Student: A phenylalanine sits on a loop of this target, a PAAR domain-containing protein, with nanobody side chains gathered around it. How do the two proteins meet?

The target is MHDLPPAERESQLSSGGSGLPVIRVGDKTTHGGFVIEGIDDFKIDGVPVSGVGHKVVCPRCFGVHQIAEGSARTVVHGIPIATESMKTTCGALLIASQKRFCLDPSTILTSRTGQAA

The starting nanobody is QVQLVESGGGLVQAGGSLRLSCAASESDFTLLMYGWFRQAPGPEREFVATILVISDTTYYRNSVKGRFTISRDNAKNTVYLQMNNMKPEDTAVYYCAALYRSVRNPSEFYIYWGQGTQVTVSS

Folding the sequences together gives this model.
Amino acid sequence: MHDLPPAERESQLSSGGSGLPVIRVGDKTTHGGFVIEGIDDFKIDGVPVSGVGHKVVCPRCFGVHQIAEGSARTVVHGIPIATESMKTTCGALLIASQKRFCLDPSTILTSRTGQAA
Amino acid sequence: QVQLVESGGGLVQAGGSLRLSCAASESDFTLLMYGWFRQAPGPEREFVATILVISDTTYYRNSVKGRFTISRDNAKNTVYLQMNNMKPEDTAVYYCAALYRSVRNPSEFYIYWGQGTQVTVSS
Repeated sequence: MHDLPPAERESQLSSGGSGLPVIRVGDKTTHGGFVIEGIDDFKIDGVPVSGVGHKVVCPRCFGVHQIAEGSARTVVHGIPIATESMKTTCGALLIASQKRFCLDPSTILTSRTGQAA
Repeated sequence: QVQLVESGGGLVQAGGSLRLSCAASESDFTLLMYGWFRQAPGPEREFVATILVISDTTYYRNSVKGRFTISRDNAKNTVYLQMNNMKPEDTAVYYCAALYRSVRNPSEFYIYWGQGTQVTVSS
């Protein structure tokens, strides 16, 4: 539960700065879908943050897909954290509901196609 | 386990209308989405329309947009496809599908398919 040092956790997120807002459970996609998984012990405003491999429901591409991109620099429990404009495996773009906590998008990790549910 | 049963298929003249229904059996899974798909002879099964349960957000294949409407009745566990101004190229076996999330194991998702109903549009 307390696996991350406080400084690393705080330094990986910025408030009101440049960069792109962090994705959380419930955030939508440009296909009209939404994120349904996140890191239960890494939250913004009480809502888990999401990253590569976390599941997304997509009505346009029918089924369960995954967040395919994440920050190379901000990794929590081995999961690269996703921001707005990053892709899902079905090609949708993520849309952040919160705009205060952002990441520098300078380096993006892309996951391989995951297992279907 | 969920069972999906399509009905409402049949023969219709070009320009006519049909309404497909798909009834899902009760389950303790969380329903996330319904979809309609179709398969004509030859090519693979193709997407027709989907509806996201929580928001009723809908998406349509471009060739049916404006002619087909997906809707649902939550109380009846039923999804519908209203097909208007039908064309011979709409001829296919139509399948409904439903996507569920397990309550006991929230990382588990299941897709169930109906048996299909034939729709034939005569010219």

Tutor: That is target Phe62, numbering each chain sequentially rather than by an antibody scheme. Binder Met33, Phe37, Thr50, Ala97 and Ile111 surround it. Elsewhere, the binder's CDR2 covers target Phe34, Pro59 and Arg60, while CDR3 reaches target Ile36, Lys55 and Val64. All structures and outcomes here are computed predictions, untested by experiment. Each trial makes swaps in the best design so far, the template.

Student: Does Tyr59Leu improve binding to the target?

Tutor: Yes, it is predicted to, and it enters the template. In CDR2, leucine lies against target Pro59 and Arg60 just as tyrosine does, while binder Ile54 loses touch with target Phe34. These contacts don't explain the gain.

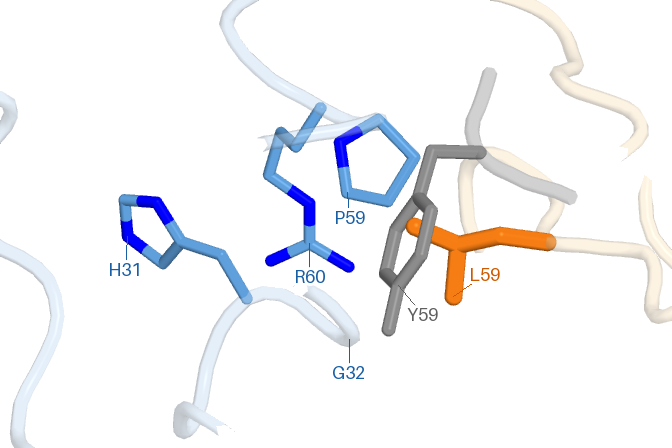
Tyr59Leu is shown near target Pro59 and Arg60, with the old side chain gray, the new one orange and target residues blue. Each close-up shows one of several predicted models, with close polar atoms joined by dashes; only those that persist from model to model count as bonds in the text.

Student: Is binding up, down or flat after Phe109Arg?

Tutor: Far down, in the prediction. The CDR3 phenylalanine rests on target Ile36, Lys55 and Val64, and with arginine the binder cannot be placed reliably. A positive charge probably suits neither the two hydrophobic side chains nor the lysine.

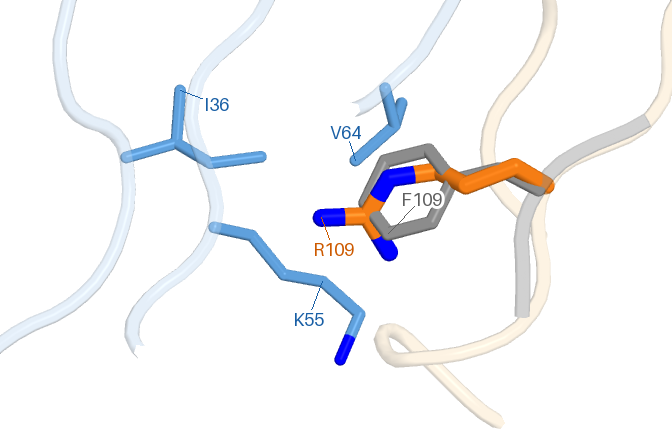
Phe109Arg is shown with target Ile36, Lys55 and Val64.

Student: Following Tyr34Phe, Ser107Asn and Phe109Ser together, how does the binder compare with the template?

Tutor: It is predicted to bind far worse. Binder position 34, in CDR1, only grazes target Phe62 either way. In CDR3, Asn107 hydrogen-bonds to target Lys55, as the serine's backbone does in the template. Ser109 keeps target Val64 but loses Ile36 and Lys55, and a salt bridge appears between binder Arg101 and target Glu37. The missing ring is a plausible cause, though this trial doesn't isolate it.

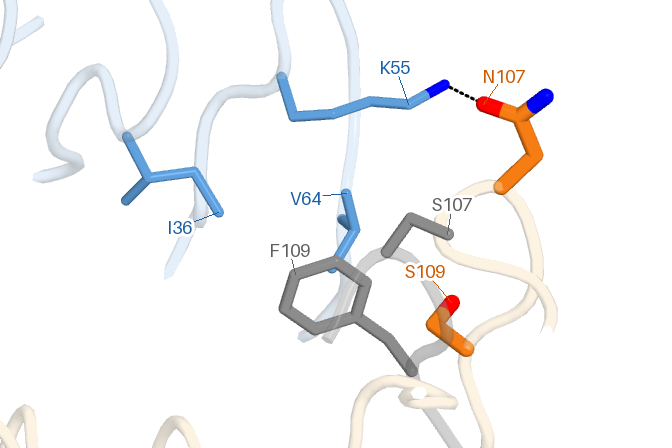
Phe109Ser and Ser107Asn appear beside target Ile36, Lys55 and Val64.

Student: Might the Val103Ile variant be expected to bind more poorly?

Tutor: No, predicted binding is similar, and the template stays. Neither side chain at this CDR3 position makes lasting contact with the target, so the extra carbon presumably has nothing to press against.

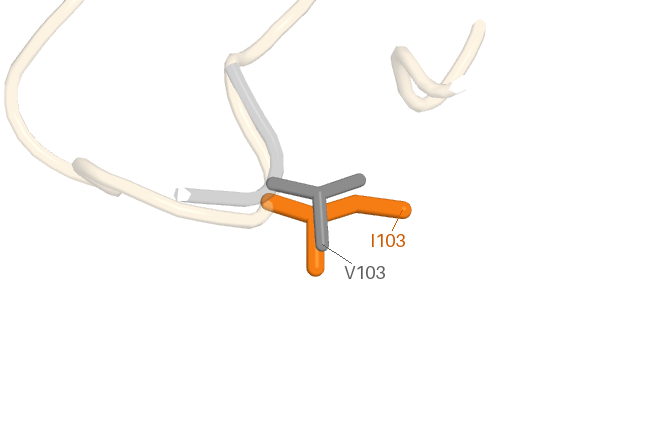
Val103Ile is shown with no target residue close enough to draw.

Student: Does Thr50Trp hurt or help binding?

Tutor: It hurts predicted binding badly. Binder Thr50, in CDR2, hydrogen-bonds to the backbone of target Pro59 and nestles against that proline and Phe62. The tryptophan variant has no dependable bound arrangement, which suggests that its large double ring doesn't fit there.

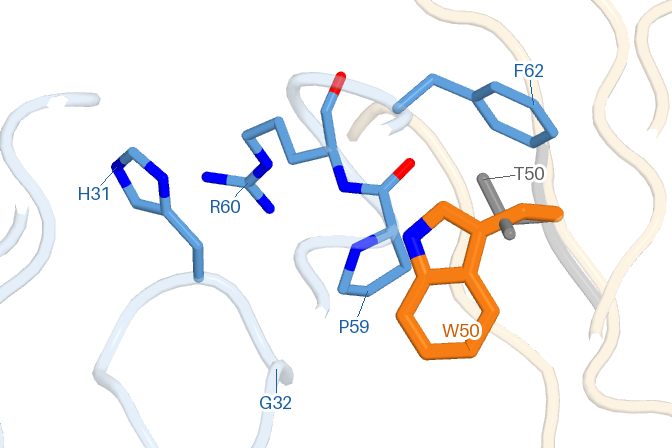
Thr50Trp is laid onto the earlier design's pose, near target Pro59, Arg60 and Phe62.

Student: After Val103Arg, does the binder hold the target more or less avidly?

Tutor: Apparently neither; computed binding is about the same, so valine stays. Arginine finds no stable target partner either. This position seems to tolerate added length and charge because it lies outside the interface.

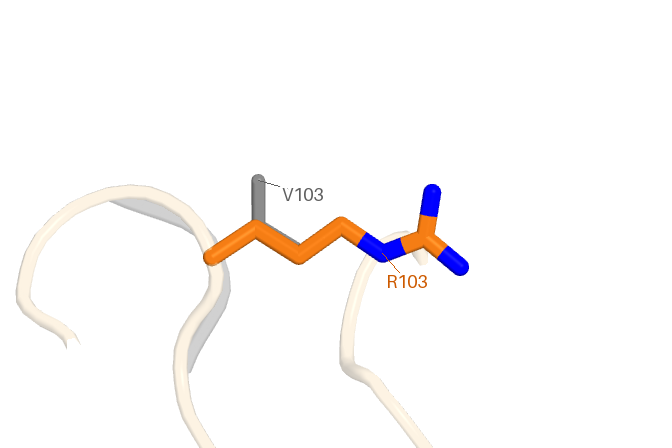
Val103Arg is shown with no target residue within drawing distance.

Student: Does Met33Glu improve binding?

Tutor: No, it makes predicted binding far worse. This CDR1 methionine lies across target Val57, Cys58, Pro59 and Phe62, and with glutamate no convincing complex emerges. Burying a carboxylate on that nonpolar patch would likely strip away its water without supplying a countercharge.

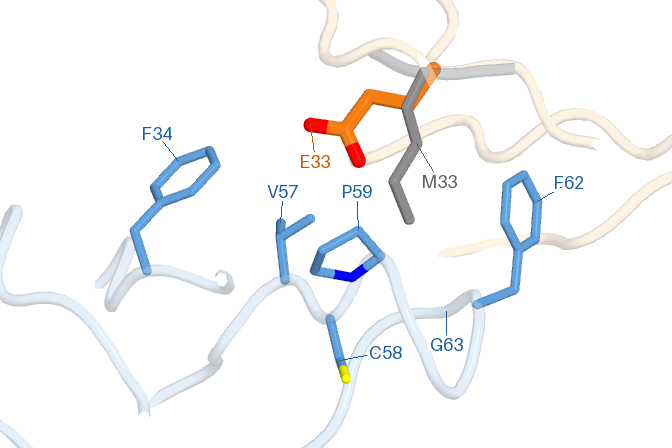
Met33Glu is overlaid on the earlier design's pose, beside target Val57, Cys58, Pro59 and Phe62.

Student: Up, down or flat after Phe109Val?

Tutor: Predicted binding is sharply down. Valine still touches target Val64 but not Ile36 or Lys55. Binder Arg101 now leans on target Ile36 and hydrogen-bonds to its backbone, while binder Leu59 loses target Pro59 and binder Leu99 loses target Phe62. Being hydrophobic seems insufficient here; the ring's reach and breadth probably matter too.

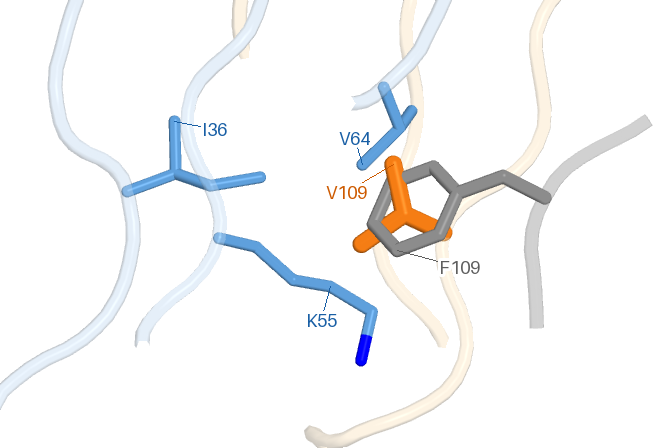
Phe109Val appears with target Ile36, Lys55 and Val64.

Student: How does Thr50Pro compare with the template?

Tutor: It is predicted to bind comparably, and threonine stays. Proline remains against target Pro59 but gives up the hydrogen bond and the Phe62 contact. Meanwhile, binder Met33, Ile54 and Trp113 pick up target Gly63, Phe34 and Phe62, respectively. The hydrogen bond therefore looks dispensable, perhaps because the new packing compensates.

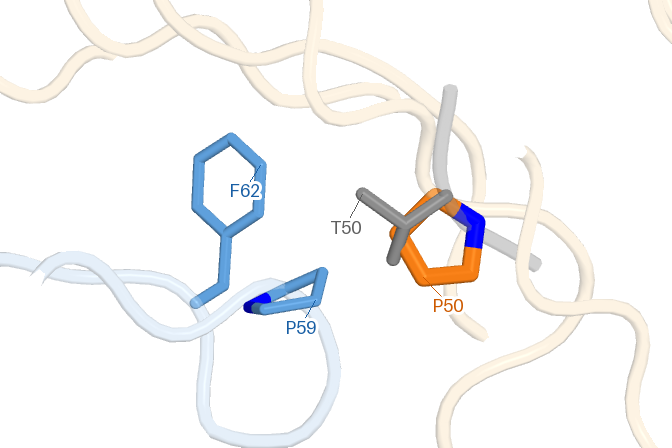
Thr50Pro is shown beside target Pro59 and Phe62.

Student: Might Leu52Gln, Leu59Ile and Phe109Arg together bind more poorly?

Tutor: Yes, far poorer binding is expected. In the template, binder Leu52 meets target Phe34, Leu59 meets target Pro59 and Arg60, and Phe109 covers target Ile36, Lys55 and Val64. The variant has no trustworthy placement. Phe109Arg is very damaging alone and could account for this, so we learn little about the two CDR2 swaps.

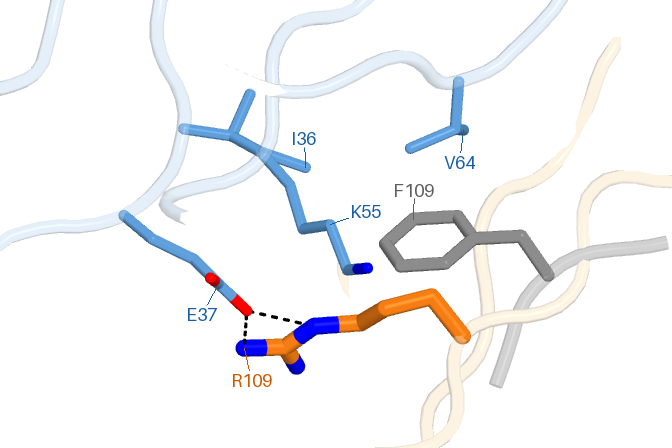
Phe109Arg is shown with target Ile36, Glu37, Lys55 and Val64.

Student: Would you say Gly35Leu hurts or helps?

Tutor: It is predicted to hurt greatly. This CDR1 glycine only just reaches target Phe62, and with leucine the binding arrangement becomes uncertain. Glycine has no side chain, so its contribution may be the room it leaves for the target's ring.

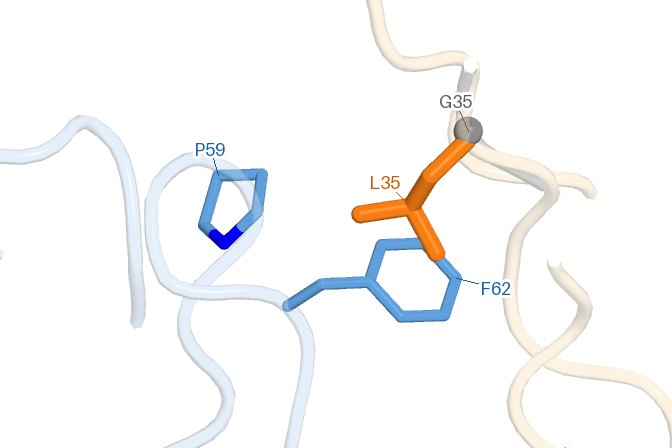
Gly35Leu is placed on the earlier design's pose, by target Pro59 and Phe62.

Student: And after Gly35Ser, does it bind more or less avidly?

Tutor: Less avidly, the prediction suggests, so glycine stays. Serine makes fuller contact with target Phe62 and binder Phe47 gains target Pro59, but binder Thr50 loses its contact with that Phe62. The setback is milder than with leucine, which fits crowding that grows with side-chain size.

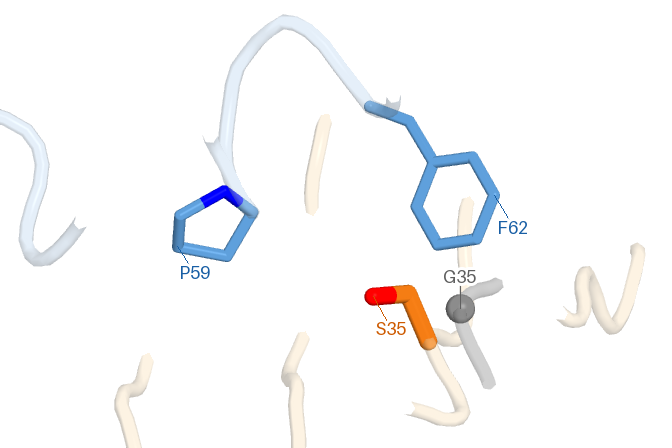
Gly35Ser appears next to target Pro59 and Phe62.

Student: Do Tyr34Trp, Ser55Asp and Ser107Arg together improve binding?

Tutor: Yes, predicted binding improves, and all three enter the template. In CDR2, binder Ser55 has no steady partner, whereas Asp55 forms a salt bridge with target Lys28. Binder Trp34 skims target Phe62, as tyrosine does. Binder Arg107 brushes target Glu37 and lacks the serine's backbone hydrogen bond to target Lys55.

Elsewhere, binder Leu32, Leu52 and Ile54 gain target Ile36, Pro59 and Phe34, respectively, while binder Phe47 loses target Arg60 and binder Phe109 loses target Lys55. Pairing opposite charges is an appealing explanation, but no single swap can take the credit.

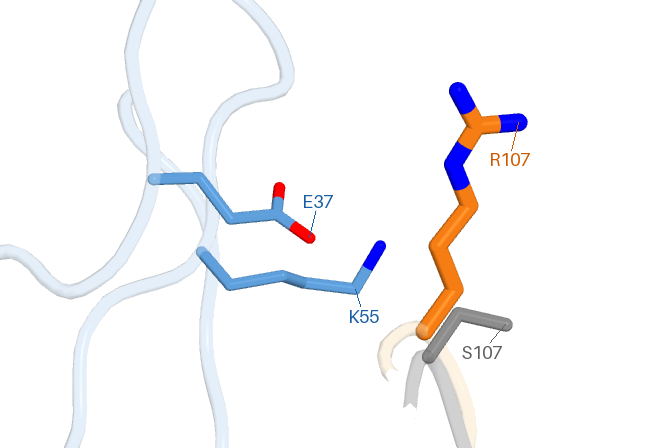
Ser107Arg is shown with target Glu37 and Lys55.

Student: Is binding up, down or flat with Thr50Asp?

Tutor: Down a long way, as modelled. Aspartate still sits against target Pro59 and Phe62, but the hydrogen bond to the proline's backbone disappears, and binder Leu32 and Arg101 both lose target Ile36. Since Thr50Pro drops that bond without evident harm, the likelier problem is a charge buried against nonpolar rings.

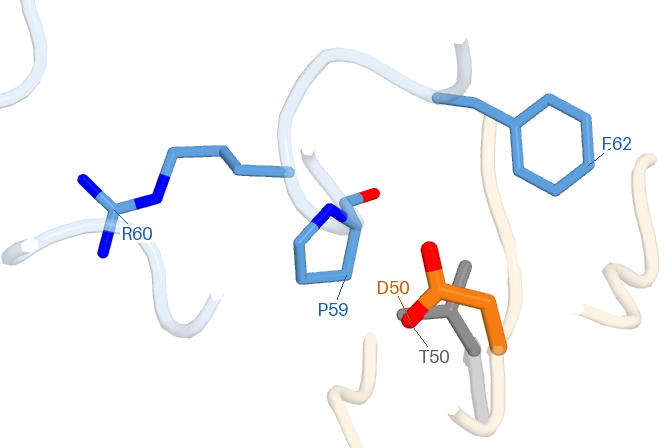
Thr50Asp appears beside target Pro59, Arg60 and Phe62.

Student: Following Thr50Ile, Thr57Val and Leu99Ala, how does the binder compare with the template?

Tutor: It is expected to bind far worse, and no reliable complex is predicted. In the template's CDR2, Thr50 hydrogen-bonds to target Pro59 and Thr57 to target Lys28, while Leu99 in CDR3 spans target Val57, Phe62, Gly63 and Val64. The swaps remove both hydroxyls and shorten a hydrophobic side chain. Any of these could contribute, and the trial can't separate them.

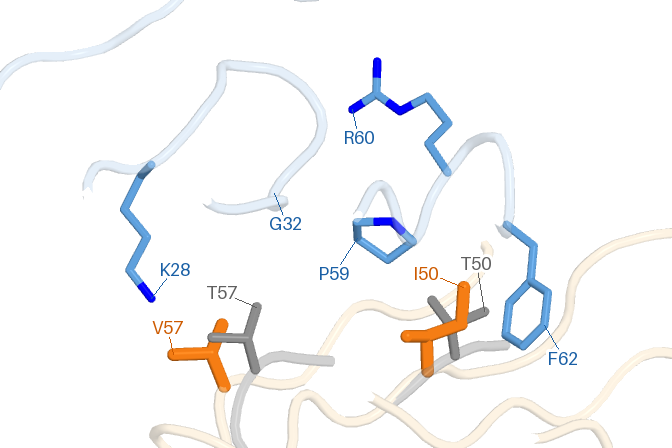
Thr50Ile and Thr57Val are shown near target Lys28, Gly32, Pro59 and Phe62.

Student: Might Leu59Trp be expected to bind more poorly?

Tutor: No, it is predicted to bind better, and it joins the template. Tryptophan keeps leucine's contacts with target Pro59 and Arg60 and extends to His31. Binder Thr57 also gains target Gly32, and binder Phe109 regains target Lys55. Reaching the histidine may be what helps. Size or aromaticity alone can't be the reason, since leucine fares better than tyrosine.

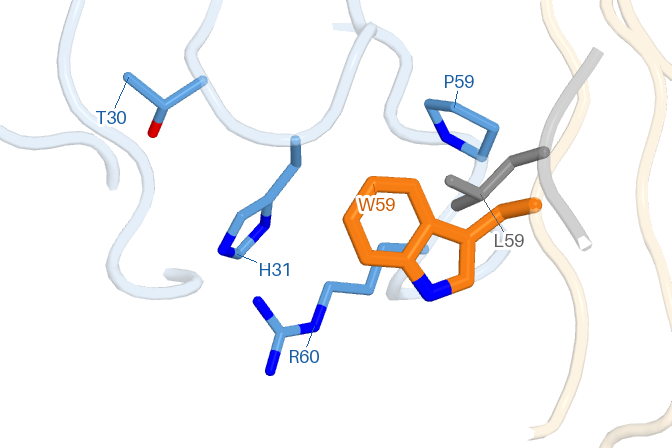
Leu59Trp is shown with target Thr30, His31, Pro59 and Arg60.

Student: Which design comes out best overall?

Tutor: The one carrying Tyr34Trp, Ser55Asp, Ser107Arg and Tyr59Trp, the last reached by way of leucine. It is predicted to bind far better than the starting nanobody, with a confidently modelled interface.

Its sequence is QVQLVESGGGLVQAGGSLRLSCAASESDFTLLMWGWFRQAPGPEREFVATILVIDDTTWYRNSVKGRFTISRDNAKNTVYLQMNNMKPEDTAVYYCAALYRSVRNPREFYIYWGQGTQVTVSS

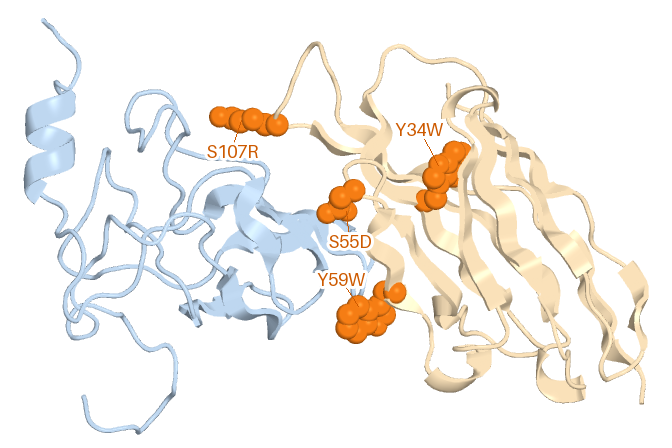
The whole final complex shows the target in pale blue and the binder in pale orange, with side chains that differ from the start as orange spheres.

Student: So what does this target want from a binder?

Tutor: The predictions favor a hydrophobic cradle for target Phe62 and its neighbours, built from binder Met33, Phe37, Ala97, Leu99 and Ile111, with Gly35 apparently leaving room. Binder position 50 does best compact and uncharged, as threonine or proline. At binder position 109, they favor phenylalanine, broad enough to span target Ile36, Lys55 and Val64.

Around that core, binder Leu52 and Ile54 cover target Phe34, and tryptophan is the best residue tried at binder position 59. Binder Asp55, opposite target Lys28, is favored in company with Trp34 and Arg107, while the swaps at binder position 103 make little difference. On the binder, the predictions argue against negative charge at 33 or 50, great bulk at 50, adding a side chain at 35, and arginine or a small residue at 109.